Client: The target is 5-carboxymethyl-2-hydroxymuconate delta-isomerase from Pseudomonadota.

Target sequence: MPHFIVEATENLREDVDWQPLFSQVHDYLASTGIFPLGGIRSRVHWVDVYRMADGKEDDAFVHITLKIGAGRCADSLKPVGEQVFRILTDFFTPLFEKRYFALSFEIAELHPTLNFKKNNVHLRFKK

Starting nanobody, numbered sequentially: QVQLQESGGGLVQPGGSLRLSCAASGTTVSDSIMGWYRQAPGKERELVASIVWNGRKFYAESVEGRFTISRDNVKNTLYLQMNSLKPEDTAMYYCRDIEDDSWGQGTQVTVSS

A model of the two together, with the target as the first chain:
Amino acid sequence: MPHFIVEATENLREDVDWQPLFSQVHDYLASTGIFPLGGIRSRVHWVDVYRMADGKEDDAFVHITLKIGAGRCADSLKPVGEQVFRILTDFFTPLFEKRYFALSFEIAELHPTLNFKKNNVHLRFKK
Amino acid sequence: QVQLQESGGGLVQPGGSLRLSCAASGTTVSDSIMGWYRQAPGKERELVASIVWNGRKFYAESVEGRFTISRDNVKNTLYLQMNSLKPEDTAMYYCRDIEDDSWGQGTQVTVSS
Repeated sequence: MPHFIVEATENLREDVDWQPLFSQVHDYLASTGIFPLGGIRSRVHWVDVYRMADGKEDDAFVHITLKIGAGRCADSLKPVGEQVFRILTDFFTPLFEKRYFALSFEIAELHPTLNFKKNNVHLRFKK
Repeated sequence: QVQLQESGGGLVQPGGSLRLSCAASGTTVSDSIMGWYRQAPGKERELVASIVWNGRKFYAESVEGRFTISRDNVKNTLYLQMNSLKPEDTAMYYCRDIEDDSWGQGTQVTVSS
């Protein structure tokens, strides 16, 4: 049940076509055999109040959290994190070429027991 | 019932090549997410390569540039072309229908001088 959560500075609103990124990330995550496709959800939270560095330039950032169910070992998650970050760096290469920009990514765990869910989207992929 | 049968493993010298095949029934390889896994002695099973229904492919870093996953939709068969083989590639190789969570029996690949 991964949540792919993007925080992006508002000055990027017209610069990024997010659906191709989401498509590639969803395909990769499903292909790991760890994350059923029907549970993967992506979104952008636009940040309209922010400051970078000394506040003097039109700098931008994207911070991404992949939030997943608890209990997986770091050895199995490290390749996932590295591949997702590679997808991100490739996707955002044009932005790095034209502006000052900061990209960061982390994997976070949902609470191991206080995690409640009901999702019938899984039925679309049941064989 | 999904059934997967691997073949094409064997003994090969370092730098050599092998092509693994996975014949599938009870599933259509182009309608699912298919993958190749390997397990070396004393290690956990690891994903080596995968192909999604839309043809997009993903590879473990250790094999990128050397291995190629592909499929033949007419024969309903998944392939793994393994080039520039190294002793570290020695493992039992498994085909998996990732969406159905079905596994083949495996084919041994041994890379040694």

Consultant: All structures and changes in binding discussed here are predictions rather than measurements.

Client: The first variant is I33F in the binder's CDR1, where isoleucine rests against target A30 and S31. What happens?

Consultant: It is predicted to be strongly deleterious. No reliable binding arrangement emerges, possibly because the ring is too bulky so close to the target helix.

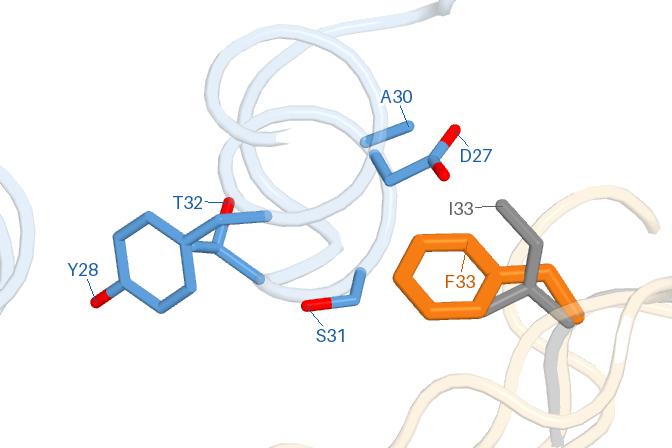
I33F overlaid on the earlier pose near target A30 and S31, with the old side chain gray, the new one orange and target residues blue. Throughout, dashed lines are the polar contacts of just the one model drawn; the description keeps to bonds found in a majority of the models.

Client: What about I98V in CDR3? That isoleucine grazes target A30, S31 and G33.

Consultant: The edit is predicted to be beneficial, giving the best design so far. Valine makes the same light contacts with one carbon fewer, so the contacts don't explain the gain.

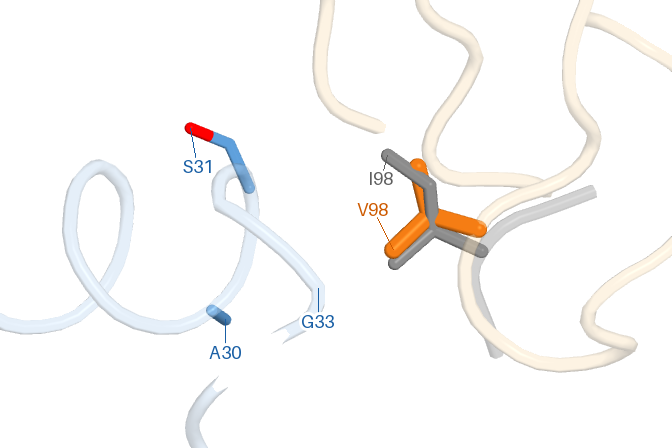
I98V beside target A30, S31 and G33.

Client: Next is V52I/W53S in CDR2. The valine lies against target D27, the tryptophan against target L37.

Consultant: This pair is predicted to be beneficial and is carried forward. The binder shifts: I52 touches target Q24 and D27, and S53 hydrogen-bonds to D27 through both backbone and side chain. Binder I33 moves from target A30 and S31 to D27. Binder Y37 and R56 gain hydrogen bonds to the target's S31 backbone and Q24 respectively, while binder N54 loses its bond to D27. A small donor beside a larger aliphatic group may suit this aspartate, though neither edit can be credited alone.

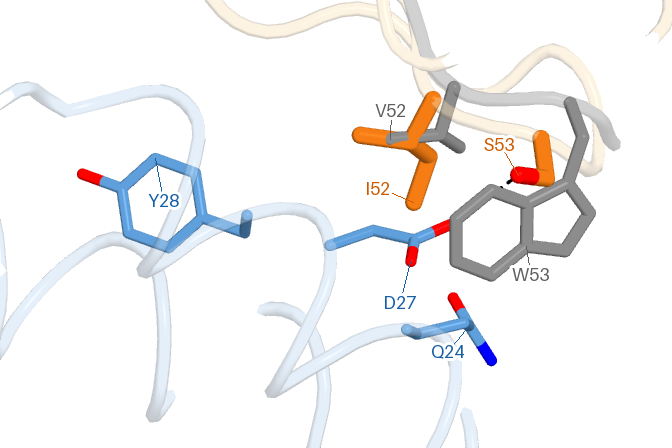
V52I/W53S near target Q24, D27 and Y28, with the old binder overlaid on the new pose.

Client: And R96F/S102Q in CDR3? The arginine skims target A30, S31 and G33, and the serine just reaches target K127.

Consultant: Together they are predicted to be strongly deleterious. The binder cannot be placed with confidence, and such faint original contacts don't reveal why.

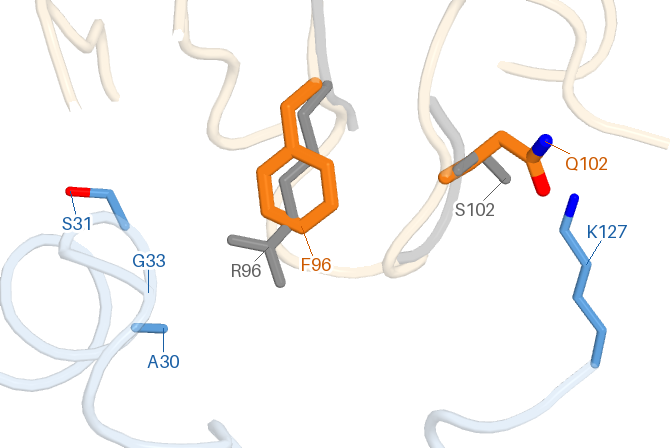
R96F/S102Q overlaid on the earlier pose near target A30, S31, G33 and K127.

Client: How does F58Y/S102Y fare? Binder F58, in CDR2, nestles against target Y28, Q83 and I87, while S102 brushes target K127.

Consultant: The predicted effect is severely deleterious. With no dependable pose, either the added hydroxyl at 58 or the bulk at 102 could be responsible.

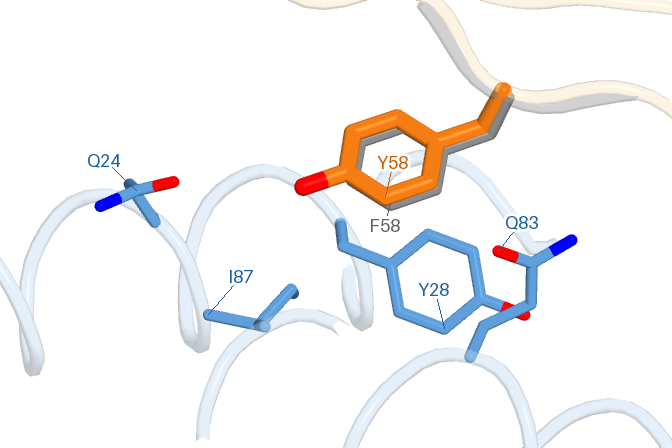
F58Y overlaid on the earlier pose near target Y28, Q83 and I87.

Client: Take S50P/E99M. In CDR2, S50 hydrogen-bonds to target S31; in CDR3, E99 leans on target L37.

Consultant: This variant is predicted to be beneficial and becomes the best design so far. Proline sits against S31, and methionine lightly touches target F125. Compact nonpolar packing may serve better than the hydrogen bond, or removing the charge may help; the two aren't separated.

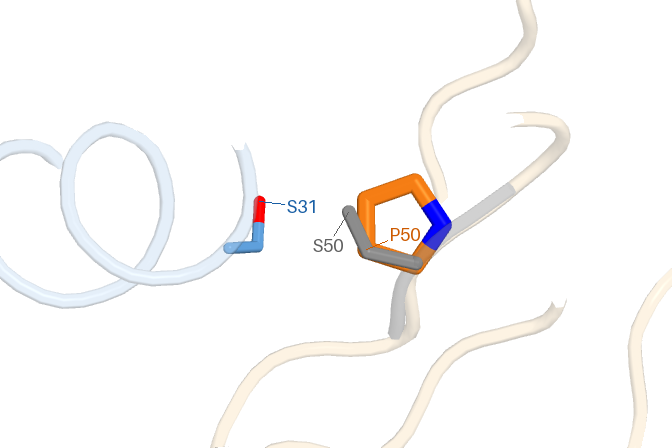
S50P beside target S31.

Client: What does R56S do? This CDR2 arginine hydrogen-bonds to target Q24, lies along target I87 and forms a salt bridge with target D90.

Consultant: It is predicted to be highly deleterious. Only a glancing contact with Q24 remains, presumably because serine has neither the reach nor the positive charge.

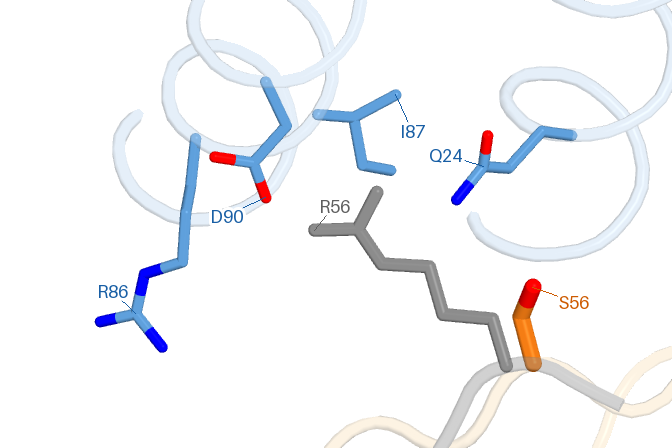
R56S with target Q24, I87 and D90.

Client: And R96I alone, replacing the arginine that skims target A30, S31 and G33?

Consultant: A strongly deleterious effect is predicted, with no trustworthy pose. Its sparse contacts don't account for that; perhaps arginine supports the shape of CDR3.

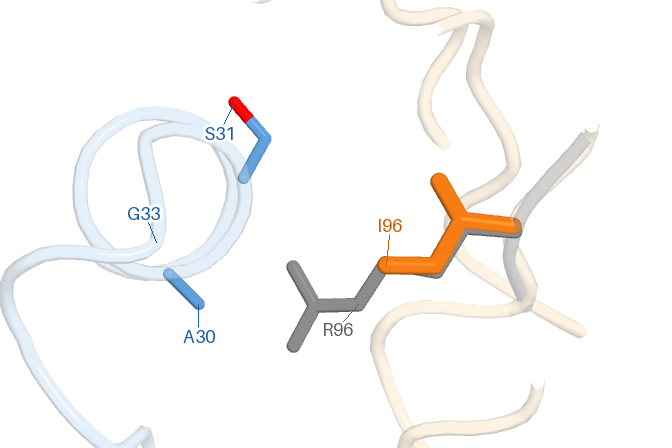
R96I overlaid on the earlier pose near target A30, S31 and G33.

Client: S53N changes the serine that bonds twice to target D27. What follows?

Consultant: That is predicted to be deleterious. Asparagine finds no stable contact and the binder shifts, regaining starting contacts from I33 to target A30 and S31 and from N54 to target D27. Binder Y37 loses its bond to S31. A small residue at 53 probably permits the closer approach to D27.

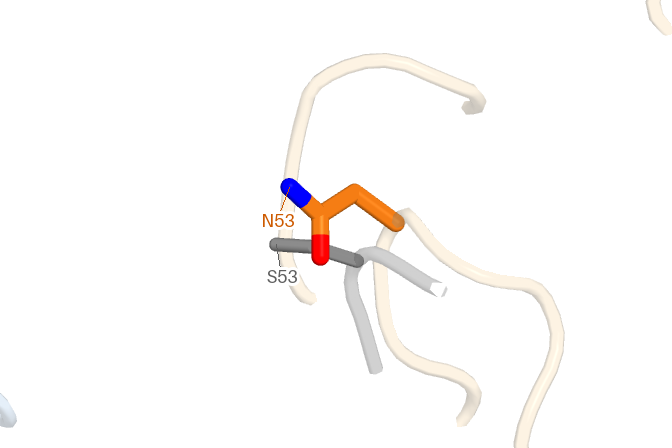
S53N, with the old binder overlaid on the new pose and no target residue near enough to draw.

Client: How about I33T, with isoleucine now resting on target D27?

Consultant: Threonine is predicted to be strongly deleterious. It touches target S31 instead, while binder S53 loses its backbone bond to D27 and R56 its bond to target Q24. Isoleucine's nonpolar shape may help hold CDR2 in position.

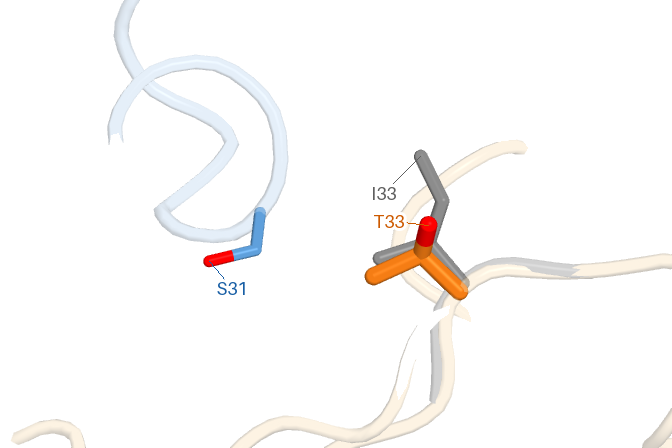
I33T near target S31, with the old binder overlaid on the new pose.

Client: Consider F58W/S102E. The phenylalanine contacts target Y28, Q83 and I87, and the serine now hydrogen-bonds to target K127.

Consultant: The combination is predicted to be severely deleterious. In a shifted pose, tryptophan gains target D27 and S31 but leaves I87, binder S53 loses both bonds to D27, and glutamate has no steady partner. The larger ring may displace the binder, though the glutamate could contribute.

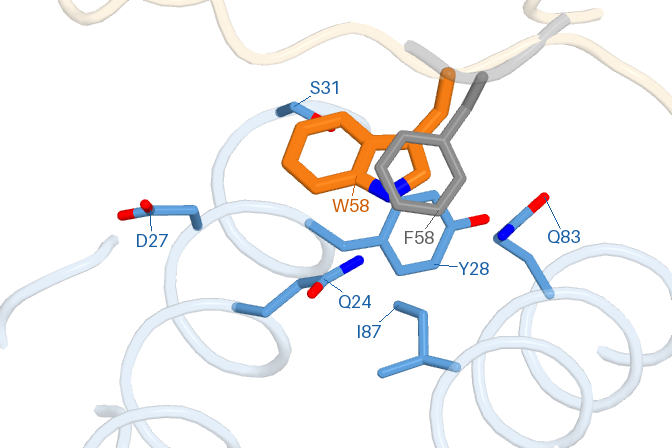
F58W among target D27, Y28, S31, Q83 and I87.

Client: What of S53G/V98S? The serine has its two bonds to target D27, and the valine now sits against target A30 and S31.

Consultant: These are predicted to be deleterious together. Glycine keeps only the backbone bond, and the new serine scarcely reaches A30 and S31. Losing either the side-chain bond or the nonpolar packing could explain it.

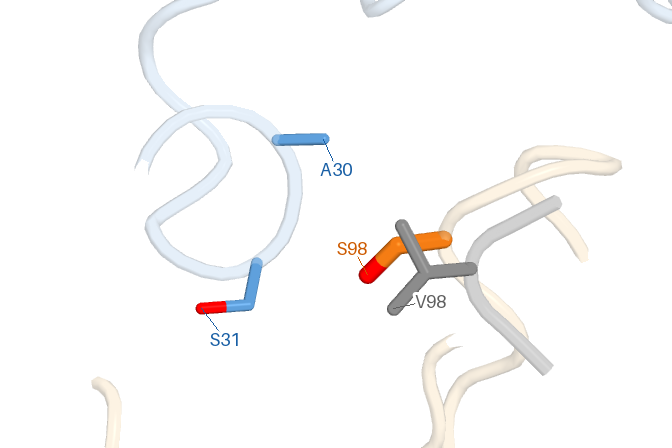
V98S beside target A30 and S31.

Client: F58H/D100E changes the ring against target Y28, Q83 and I87, plus a CDR3 aspartate salt-bridged to target K127. The result?

Consultant: It is predicted to be highly deleterious, and the binder's placement becomes uncertain. Histidine may be too polar for that patch, or glutamate too long for the bridge.

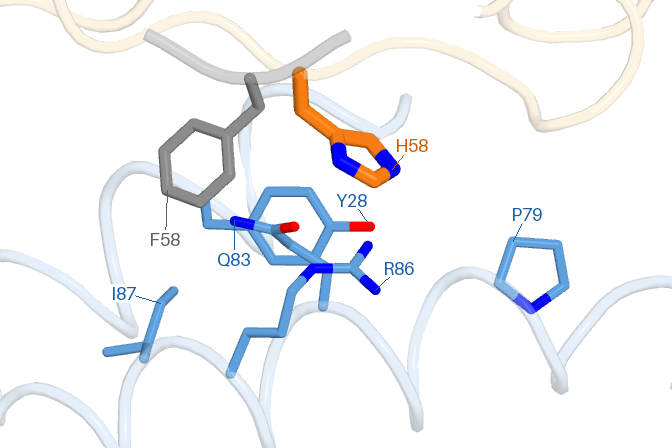
F58H near target Y28, Q83 and I87.

Client: And S53G/F58M, at the serine bonded to target D27 and that same ring?

Consultant: The prediction is a deleterious change. Methionine still contacts target Y28, Q83 and I87, glycine keeps the backbone bond, and new contacts include binder M99 with target L37. These apparently don't make up for the missing hydroxyl, the missing ring, or both.

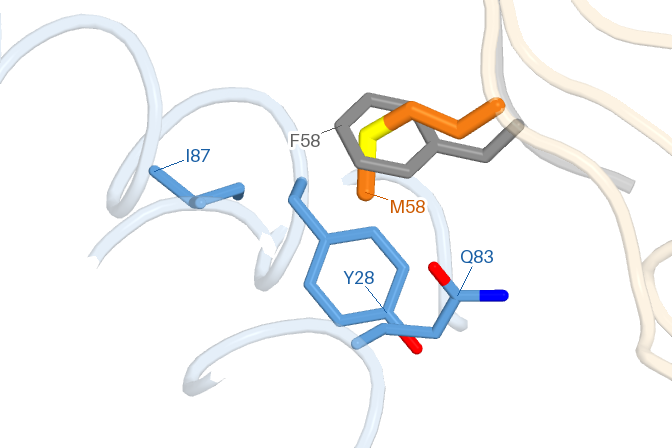
F58M against target Y28, Q83 and I87.

Client: Next is P50R/D100N. The proline meets target S31, and the aspartate pairs with target K127.

Consultant: This is predicted to be strongly deleterious. No convincing complex emerges. Arginine could crowd the helix around S31, while asparagine removes the charge that attracts the lysine.

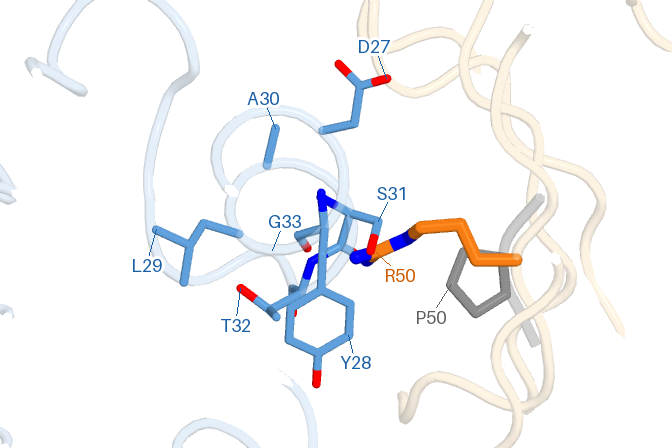
P50R overlaid on the earlier pose beside target D27 through G33.

Client: What happens with I52P, where isoleucine spans target Q24 and D27?

Consultant: Proline here is predicted to be severely deleterious. It touches only D27, and the shifted binder loses the S53 backbone bond to D27 and the Y37 bond to target S31. Its shorter reach or constrained backbone probably disturbs how CDR2 sits.

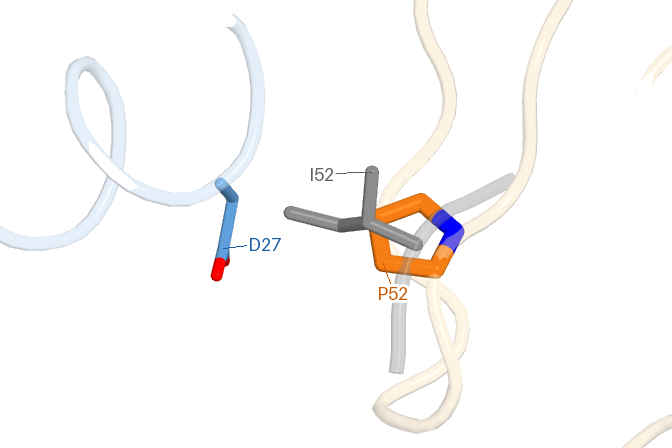
I52P near target D27, with the old binder overlaid on the new pose.

Client: How about I33V/I52M? Both isoleucines touch target D27, and I52 also meets target Q24.

Consultant: The pair is predicted to be highly deleterious. Both still touch D27, but methionine trades Q24 for target Y28, and binder S53 loses both hydrogen bonds. Side-chain shape at one or both positions seems to matter beyond hydrophobicity.

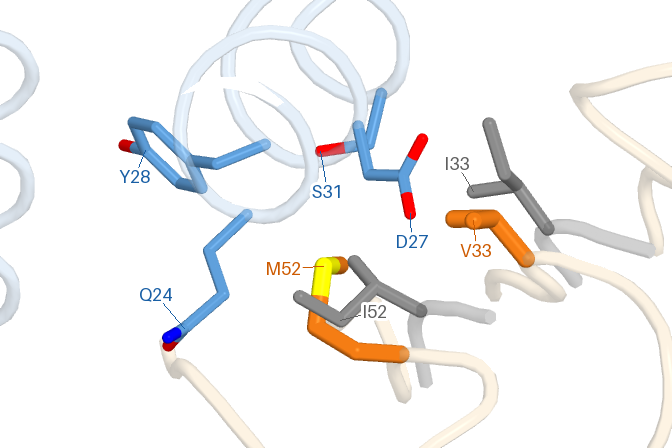
I33V/I52M with target Q24, D27, Y28 and S31.

Client: And F58Y/S102K, replacing the ring on target Y28, Q83 and I87 and the serine bonded to target K127?

Consultant: A strongly deleterious result is predicted. Tyrosine keeps those contacts and adds a hydrogen bond to target Q24, but binder R56 leaves I87 and binder Y59 loses its backbone bond to Q83. Lysine only grazes K127. The hydroxyl may unsettle its neighbors, or the two lysines may repel.

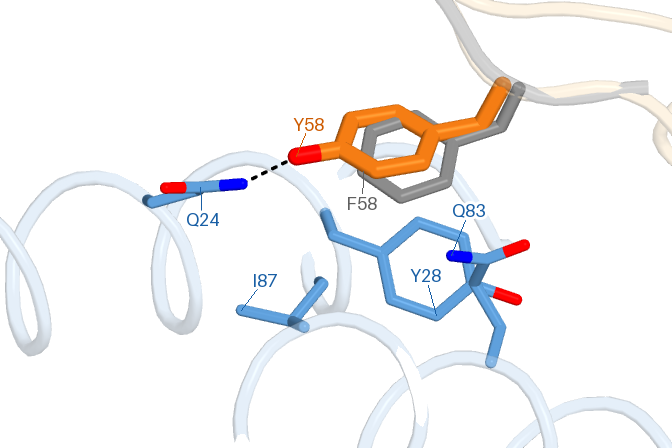
F58Y among target Q24, Y28, Q83 and I87.

Client: What about N54T/V98H? The CDR2 asparagine brushes target Q24, and the valine rests on target A30 and S31.

Consultant: They are predicted to be severely deleterious, leaving no reliable pose. Histidine may fit poorly against the helix, or threonine may alter the CDR2 turn.

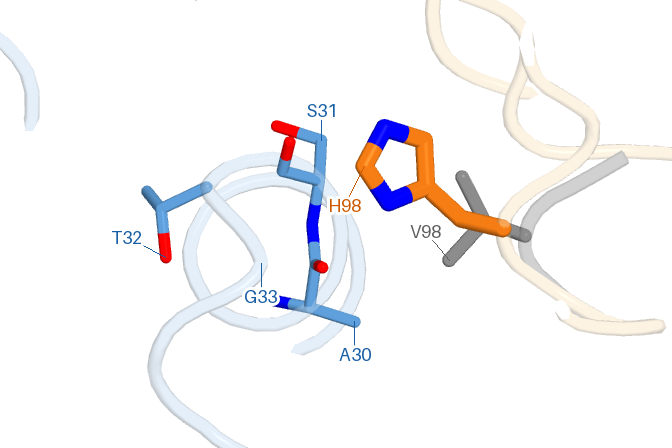
V98H near target A30, S31, T32 and G33.

Client: Which design is best overall?

Consultant: The one carrying S50P/V52I/W53S/I98V/E99M. Together these edits are predicted to be strongly beneficial relative to the start, and the interface is modelled with confidence.

Final sequence: QVQLQESGGGLVQPGGSLRLSCAASGTTVSDSIMGWYRQAPGKERELVAPIISNGRKFYAESVEGRFTISRDNVKNTLYLQMNSLKPEDTAMYYCRDVMDDSWGQGTQVTVSS

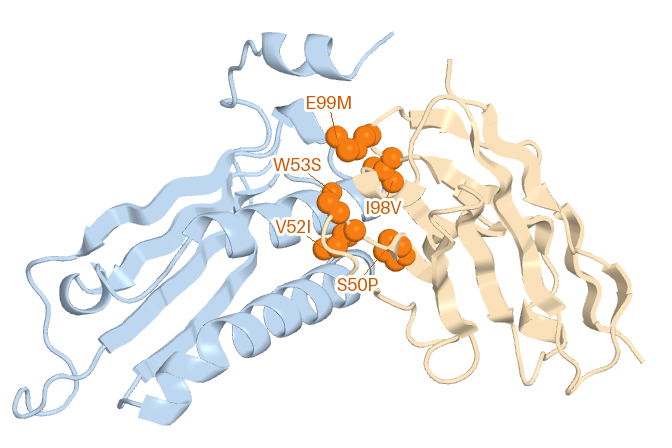
The whole final complex, with the target pale blue, the binder pale orange and side chains that differ from the start as orange spheres.

Client: So what does this target want from a binder?

Consultant: The predictions favor a close fit along the target helix from Q24 to S31. Binder I33 and I52 supply branched nonpolar packing around target D27, and a small donor, S53, hydrogen-bonds to it. Compact binder residues P50 and V98 sit against target S31, whose backbone bonds to framework Y37.

On the neighboring helix, they favor the long, positive binder R56 reaching target D90, and phenylalanine at binder 58 bridging target Y28, Q83 and I87, although every replacement of that ring comes with a second edit. Binder Y59 and E64 add polar links to target Q83 and R86, and the acidic D100 and small, polar S102 of CDR3 engage target K127.

They argue against extra bulk near target A30 and S31, reshaping the binder's I33 or I52, shortening its R56, and making its R96 hydrophobic, however light that residue's contacts look. New contacts are no guarantee of better predicted binding, especially when the hydrogen bonds to target D27 are lost.